Student: Which surface does this minibinder cover on its target, a TPM domain-containing protein from Membranihabitans?

Target: MKLSLISDYFSKEEKQAVVDAIGQAEKQTSGEIRVYFERSTKKMTPMQRAYRAFRKLGMDKTEHQNGVLIYIAFGDRACAIIGDRGIHEKVGDHFWKEELEIMQTNFRRDEYVKGLQKTIQLVGEKLSYYFPYQRDDVNELDDEIYFDED

Starting binder: QSFHINGPADDDSMEEIYEKLKEKKGNSHIILYSDDDGDDDDDFEFFEFEIDFDNDDVVKQLKKAIKKSKNPKMKKLLKELLKLVKELMKQ

A model of the two together, with the target as the first chain:
């Protein structure tokens, strides 16, 4: 049997809901929020896969070092949240604990969009405290959601 | 009062790690990942260290990472980090 595409699990409206949540959160902060899906963590931990994705998207090369990646291994229902070094030098290792718990709870119920919307909202609020919005901010990164179908 | 430092294996990350470790503000959590142009999962390297200057377990972790790494740039930076940690442990 062929595996279905991860992106096919979500309607156009559901994808747009996540994109809209990112847009709303980014109005509060100069930080950029991205969502990355892949099928499994394979032989790595979710954190390891998240850092690989972070580099792949070029998030570690932005001017302000304040990007946040929300990583999801769809088949494993596993997730991670990482921020660039500009964020982590201001906060501790467990900064995203509440957001991870929200995602895990919702993912176990197959409520990915609900979990992502809430998580993105909270990430945006936390980022706004450390990296408030600046009118001249330039979007340095590509699409808000990336599906790694491989 | 711990520090979390993450970044690609490049000179900028090492400068930041050096500055933070010299401050000796407590334990440090360091993540280094390969900064290569390969897209293959087998080429991606990730190393994580908990640096606690009250013991030398980190020296052992760094030596293992150096042996395990297949990336020359990563190996070089891990050796520099090992040297730095040893110097700071003597102070």
């Amino acid at each position: 049997m062929k595996l279905s595409l991860i992106s096919d699990y979500f309607s156009k409206e559901e994808k747009q809901a996540v994109v809209d949540a990112i847009g709303q959160a980014e109005k509060q902060t100069s930080g950029e929020i991205r969502v990355y899906f892949e099928r499994s963590t394979k032989k790595m931990t979710p954190m390891q896969r998240a850092y690989r994705a972070f580099r792949k998207l070029g998030m570690d090369k932005t001017e302000h070092q304040n990007g946040v990646l929300i990583y999801i291994a769809f088949g494993d229902r596993a997730c991670a949240i990482i921020g660039d070094r500009g964020i982590h030098e201001k906060v501790g290792d467990h900064f995203w604990k509440e957001e991870l718990e929200i995602m895990q709870t919702n993912f176990r119920r197959d409520e990915y969009v609900k979990g992502l919307q809430k998580t993105i909202q909270l990430v945006g609020e936390k980022l706004s405290y450390y990296f408030p919005y600046q009118r001249d901010d330039v979007n340095e990164l590509d699409d808000e959601i990336y599906f790694d179908e491989d | 009062q711990s520090f979390h430092i993450n970044g690609p294996a490049d000179d900028d990350s090492m400068e930041e790690i050096y500055e933070k470790l010299k401050e000796k503000k407590g334990n440090s959590h360091i993540i280094l990942y390969s900064d290569d142009d390969g897209d293959d999962d087998d080429d991606f390297e990730f190393f994580e260290f908990e640096i606690d200057f009250d013991n030398d377990d980190v020296v052992k972790q760094l030596k293992k990472a150096i042996k395990k790494s297949k990336n020359p740039k990563m190996k070089k930076l891990l050796k520099e980090l090992l040297k730095l940690v040893k110097e700071l442990m003597k102070q």

Tutor: It covers a helical stretch carrying the target's Y51, R52 and R55, and a neighboring patch around R85, H88 and D93. All structures and binding outcomes here are computer predictions, not measurements.

Student: Take Q1D/H4L/E16L. The binder's Q1 has no steady contact, strand residue H4 lies against the target's H88 and hydrogen-bonds to D93, and helical E16 pairs with R85 near E89. Does binding rise?

Tutor: Yes, predicted binding rises, and all three carry forward. L4 rests on H88 and D93, L16 rests on R85 and E89, and binder S2 gains a backbone bond to D93. D1 has no steady partner here. Leucine may help by covering the target's side chains without putting another negative charge beside E89.

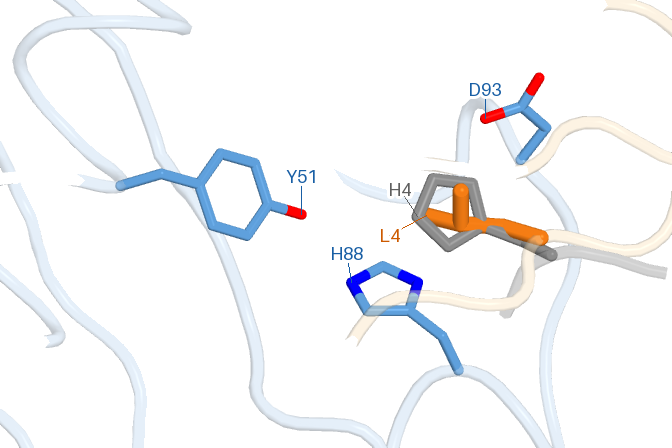
H4L near target Y51, H88 and D93, with the old side chain gray, the new one orange and target residues blue. Here and below, any dashes link polar atoms that lie close in one sampled model; the discussion ignores those that don't recur across predictions.

Student: Does N6H/L16Q/F44A give better affinity than the best design so far? Strand residue N6 hydrogen-bonds to Y51 and the G83 backbone, L16 covers R85 and E89, and loop residue F44 lies against Y51, R52 and R55.

Tutor: No, predicted affinity is far poorer. This mutant has no reliable placement, so its contacts are unknown. Losing a leucine and an aromatic ring may remove too much nonpolar surface, though N6H could also contribute.

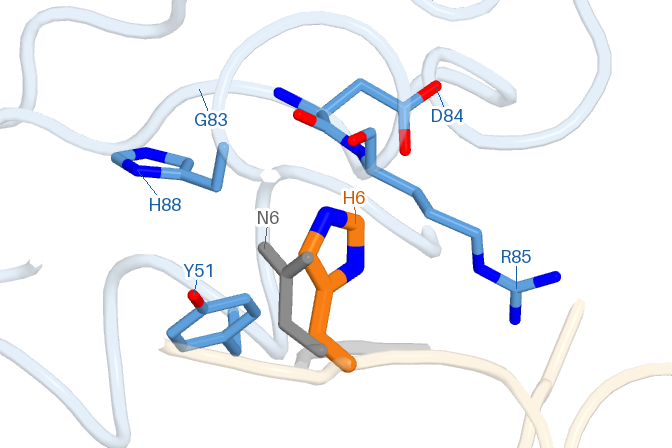
N6H overlaid on the earlier pose, near target Y51, G83 and R85.

Student: Keep or cut F44N/F46I? F44 meets Y51, R52 and R55, while F46, on a strand, meets Q48 and Y51.

Tutor: Cut; modelled binding worsens sharply, again without a trustworthy pose. Flat rings probably suit this patch of tyrosine and arginines better than a small amide and a branched chain.

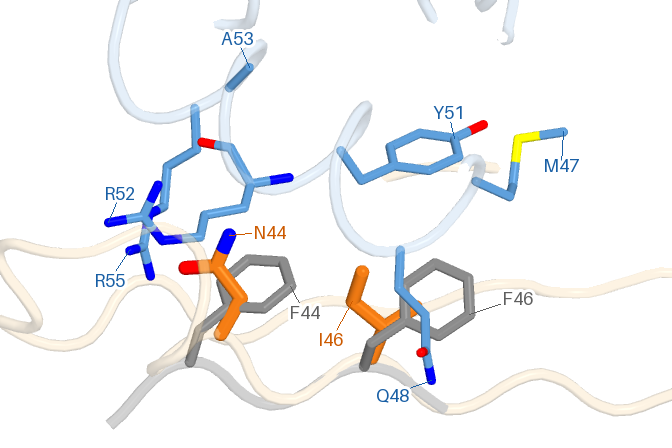
F44N/F46I overlaid on the earlier pose, near target Q48, Y51, R52 and R55.

Student: Would you expect F3E/S13A to help engagement? Strand residue F3 has no steady contact, and helical S13 hydrogen-bonds to R85.

Tutor: Yes, it should help, and this becomes the best design so far. E3 has no steady partner and A13 only grazes R85, but that arginine gains a salt bridge from binder D10 and a bond to P8's backbone. Removing the hydroxyl perhaps frees it for these partners.

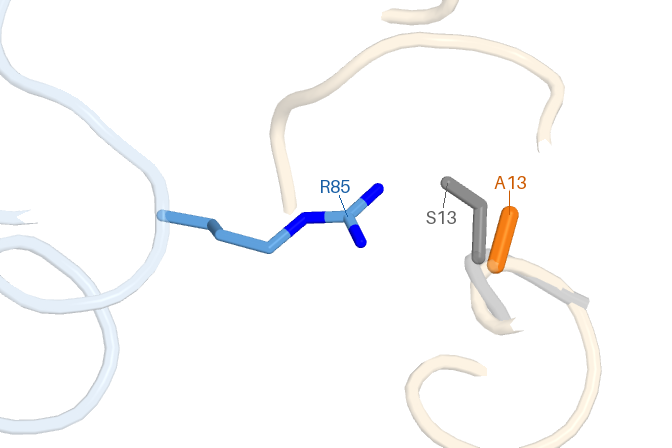
S13A beside target R85.

Student: Would D12E/D35Q help or hurt? Helical D12 hardly reaches R85, and loop residue D35 pairs with the target's K61 in this model.

Tutor: It is predicted to help, so both stay. E12 forms a salt bridge with R85 and hydrogen-bonds to Q65, while Q35 merely brushes R55. Glutamate's extra reach plausibly outweighs its proximity to E89, although neither mutation is tested alone.

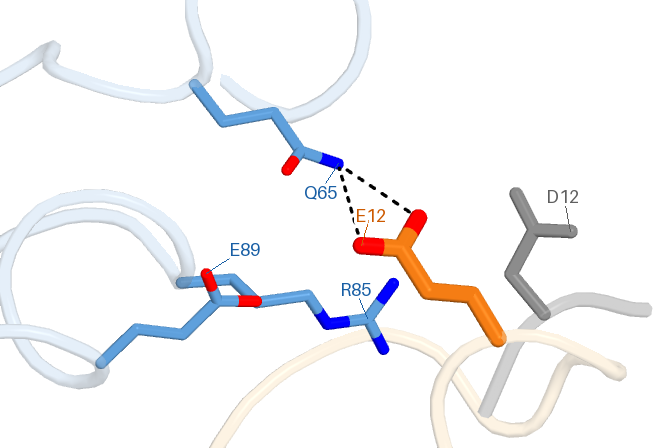
D12E near target Q65, R85 and E89.

Student: Does binding rise after N6P/I31K? N6 bonds to Y51, G83 and R85, and strand residue I31 rests on Y51.

Tutor: No, predicted binding falls steeply. P6 still touches Y51 but makes none of those bonds, K31 scarcely reaches M47, and binder S2 and H29 lose their bonds to D93. Proline has neither a side-chain amide nor a backbone NH, which may explain part of the loss.

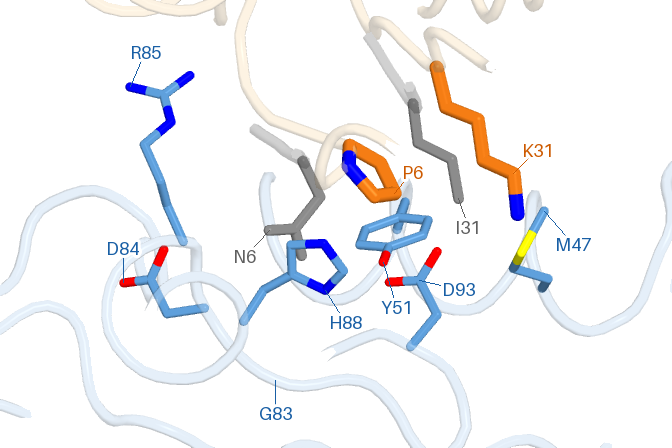
N6P/I31K near target M47, Y51, G83, R85 and D93.

Student: Does N27K/H29N/I31K improve affinity? Loop residue N27 has no steady contact, strand residue H29 hydrogen-bonds to D93, and I31 touches Y51.

Tutor: No, computed affinity is much poorer. K31 forms a salt bridge with D93, but K27 and N29 find no partner, and S2 and N6 lose hydrogen bonds. One new charge pair apparently cannot replace that network and the contact with Y51.

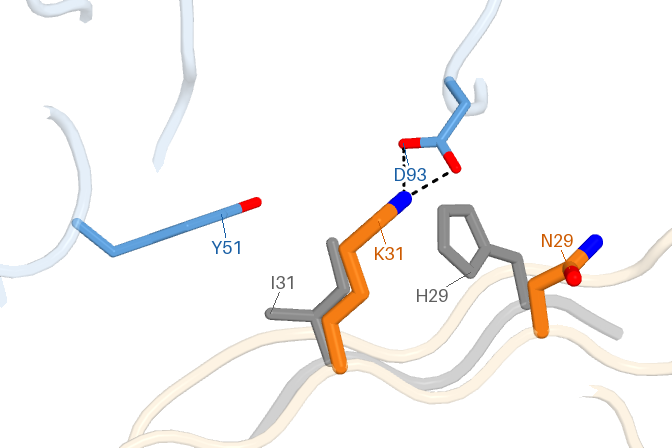
H29N/I31K near target Y51 and D93.

Student: What is your call on S2R/N6P? S2, in the opening loop, bonds backbone to backbone with D93, and N6 links Y51, G83 and R85.

Tutor: Cut; predicted binding is far worse. R2 only skims D93 despite their opposite charges, and P6 lies against Y51 and H88 without hydrogen bonds. The first strand probably needs those bonds to sit properly.

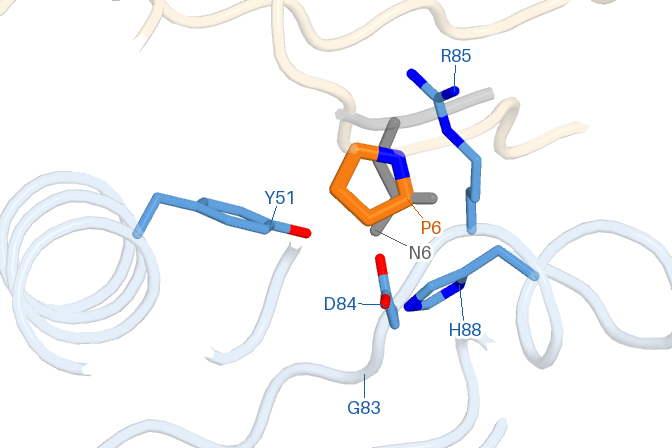
N6P near target Y51, G83, R85 and H88.

Student: Should N6P/K86E help engagement? N6 has the same three partners, and helical K86 has no steady target contact.

Tutor: No, it is expected to hinder engagement. E86 makes no steady contact either. P6 keeps a backbone bond to R85, perhaps softening the loss, but the bonds to Y51 and G83 disappear. All three proline mutants point toward keeping asparagine.

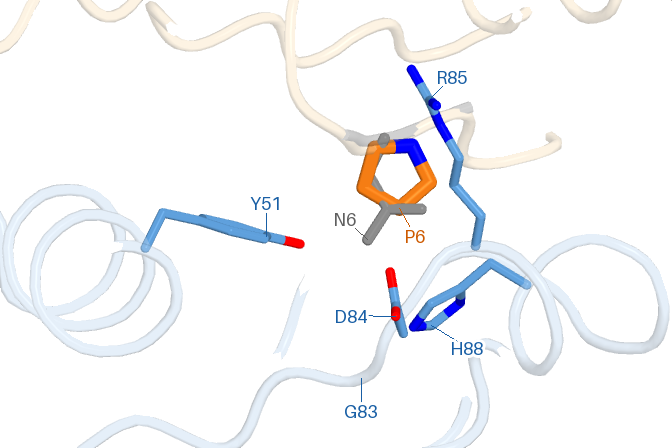
N6P beside target Y51, G83 and R85.

Student: Does L4V/D37S help or hurt? L4 covers H88 and D93, and loop residue D37 has no steady partner.

Tutor: It hurts in the model. V4 touches the same residues, S37 has no steady partner, and binder D1 now sits near the like-charged D93. Valine may fill the space less well, but the contacts don't settle the cause.

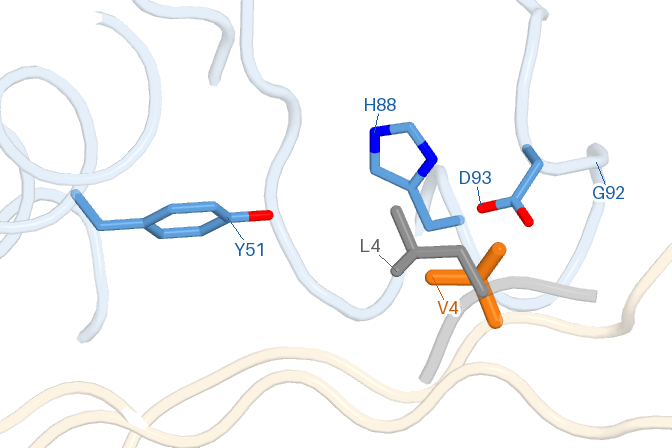
L4V near target H88 and D93.

Student: Does binding rise with H29N/I31K/M89R? H29 bonds to D93, I31 rests on Y51, and helical M89 has no steady target contact.

Tutor: No, modelled binding drops greatly. K31 again pairs with D93, N29 and R89 lack partners, and S2 loses its backbone bond. The repeat casts suspicion on H29N/I31K without separating the two.

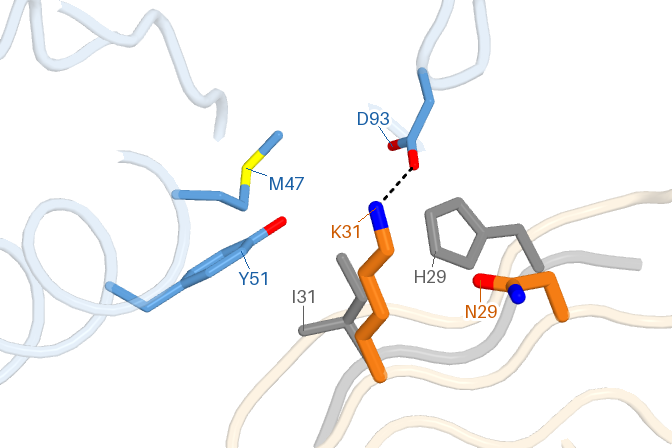
H29N/I31K beside target M47, Y51 and D93.

Student: Does D1Q/L16E give better affinity? In the best design so far, D1 now touches G92 and hydrogen-bonds to D93's backbone and to H94. L16 covers R85 and E89.

Tutor: No, predicted affinity is far lower. Q1 has no steady contact. E16 regains its salt bridge with R85, but binder P8 loses its bond there. With D10 and E12 already at that arginine, a third acid may add little, while losing D1's bonds could cost a lot.

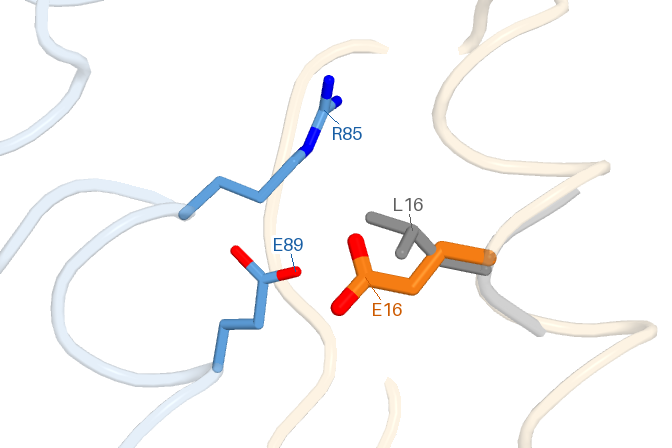
L16E near target R85 and E89.

Student: Keep or cut G38V/D41E? Both are loop positions: G38's backbone bonds to R55, and D41 touches M44 and pairs with R49 and R52.

Tutor: Cut; computed binding worsens. V38 loses the bond, and E41 retains only R52. The loop may need glycine's flexibility and aspartate's shorter reach.

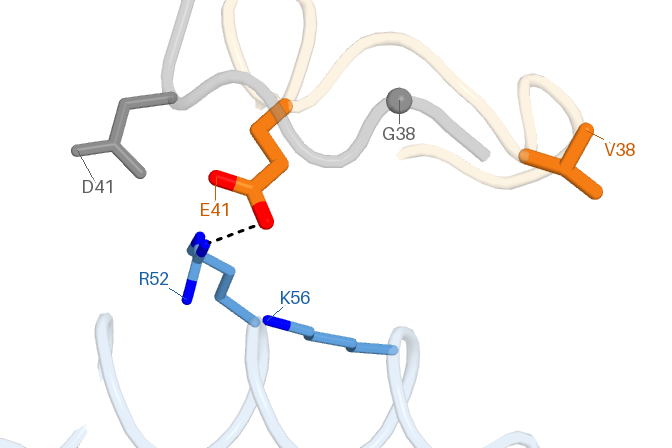
G38V/D41E near target R52 and K56, with the old binder overlaid on the new pose.

Student: Would you expect D36Y/G38Q to help? Both original residues bond to R55 through the loop's backbone.

Tutor: No, it should hinder engagement severely. Y36 has no steady contact, Q38 just brushes R55 and K61, and binder S34 also lets go of R55. Bulkier residues probably change the loop's shape, so even backbone bonds are lost.

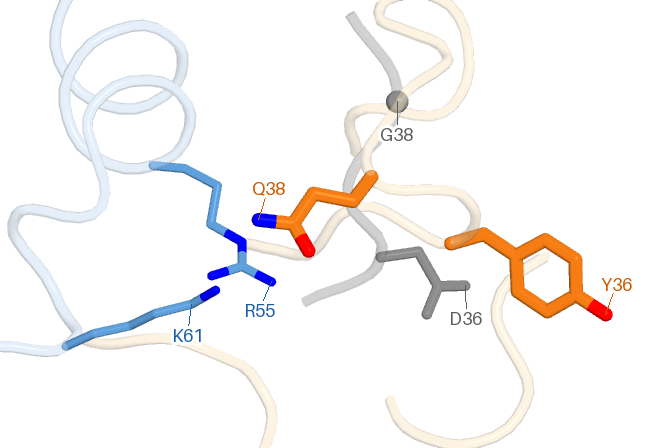
D36Y/G38Q near target R55 and K61.

Student: Would L4R/L16F help or hurt? L4 lies against H88 and D93, and L16 against R85 and E89.

Tutor: It is predicted to hurt badly. R4 gains a salt bridge with D93 and a bond to Y51, and F16 keeps leucine's partners. However, binder N6 loses its Y51 bond, and P8 and D10 lose their links to R85. The larger side chains may displace their neighbors.

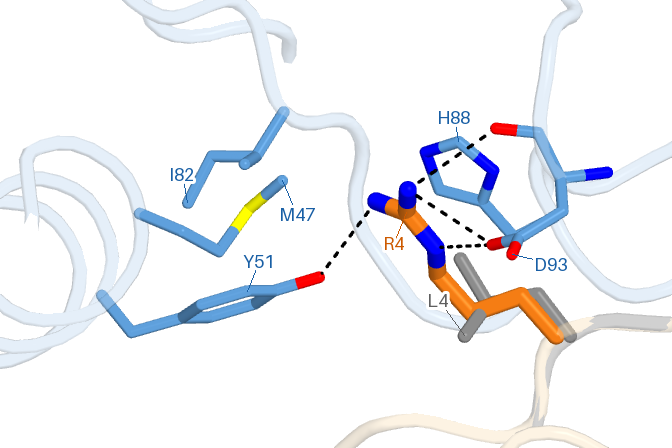
L4R near target Y51, H88 and D93.

Student: Which design is best overall?

Tutor: The one combining Q1D/F3E/H4L/D12E/S13A/E16L/D35Q. Its predicted binding is far better than the starting binder's, and its interface is confidently modelled.

Sequence: DSELINGPADDEAMELIYEKLKEKKGNSHIILYSQDDGDDDDDFEFFEFEIDFDNDDVVKQLKKAIKKSKNPKMKKLLKELLKLVKELMKQ

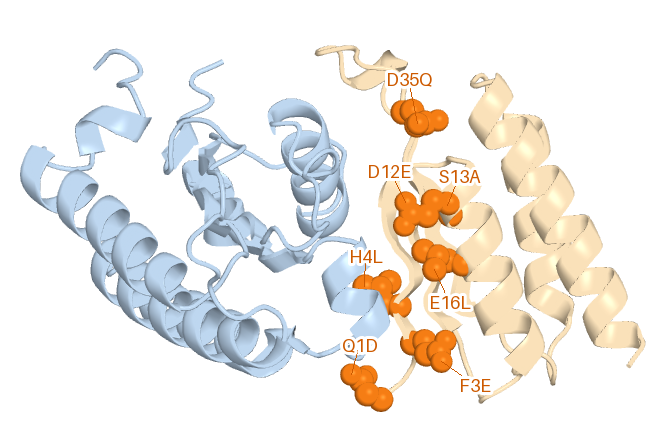
The final complex, with the target pale blue, the binder pale orange and the changed side chains as orange spheres.

Student: So what does this target want from a binder?

Tutor: The predictions favor surrounding the target's Y51 with nonpolar I31, aromatic Y33, F44 and F46, and the hydrogen-bonding amide of N6. They favor leucines at binder positions 4 and 16, acidic D10 and E12 toward R85, and D1, S2 and H29 bonding around D93. The loop facing R49, R52 and R55 does best with D36, flexible G38 and short, acidic D41.

They disfavor proline at 6, lysine at 31, removing the aromatic rings, enlarging the loop's residues, and trading existing contacts for a salt bridge to D93. Since the mutations come in groups, each single-position preference remains an inference.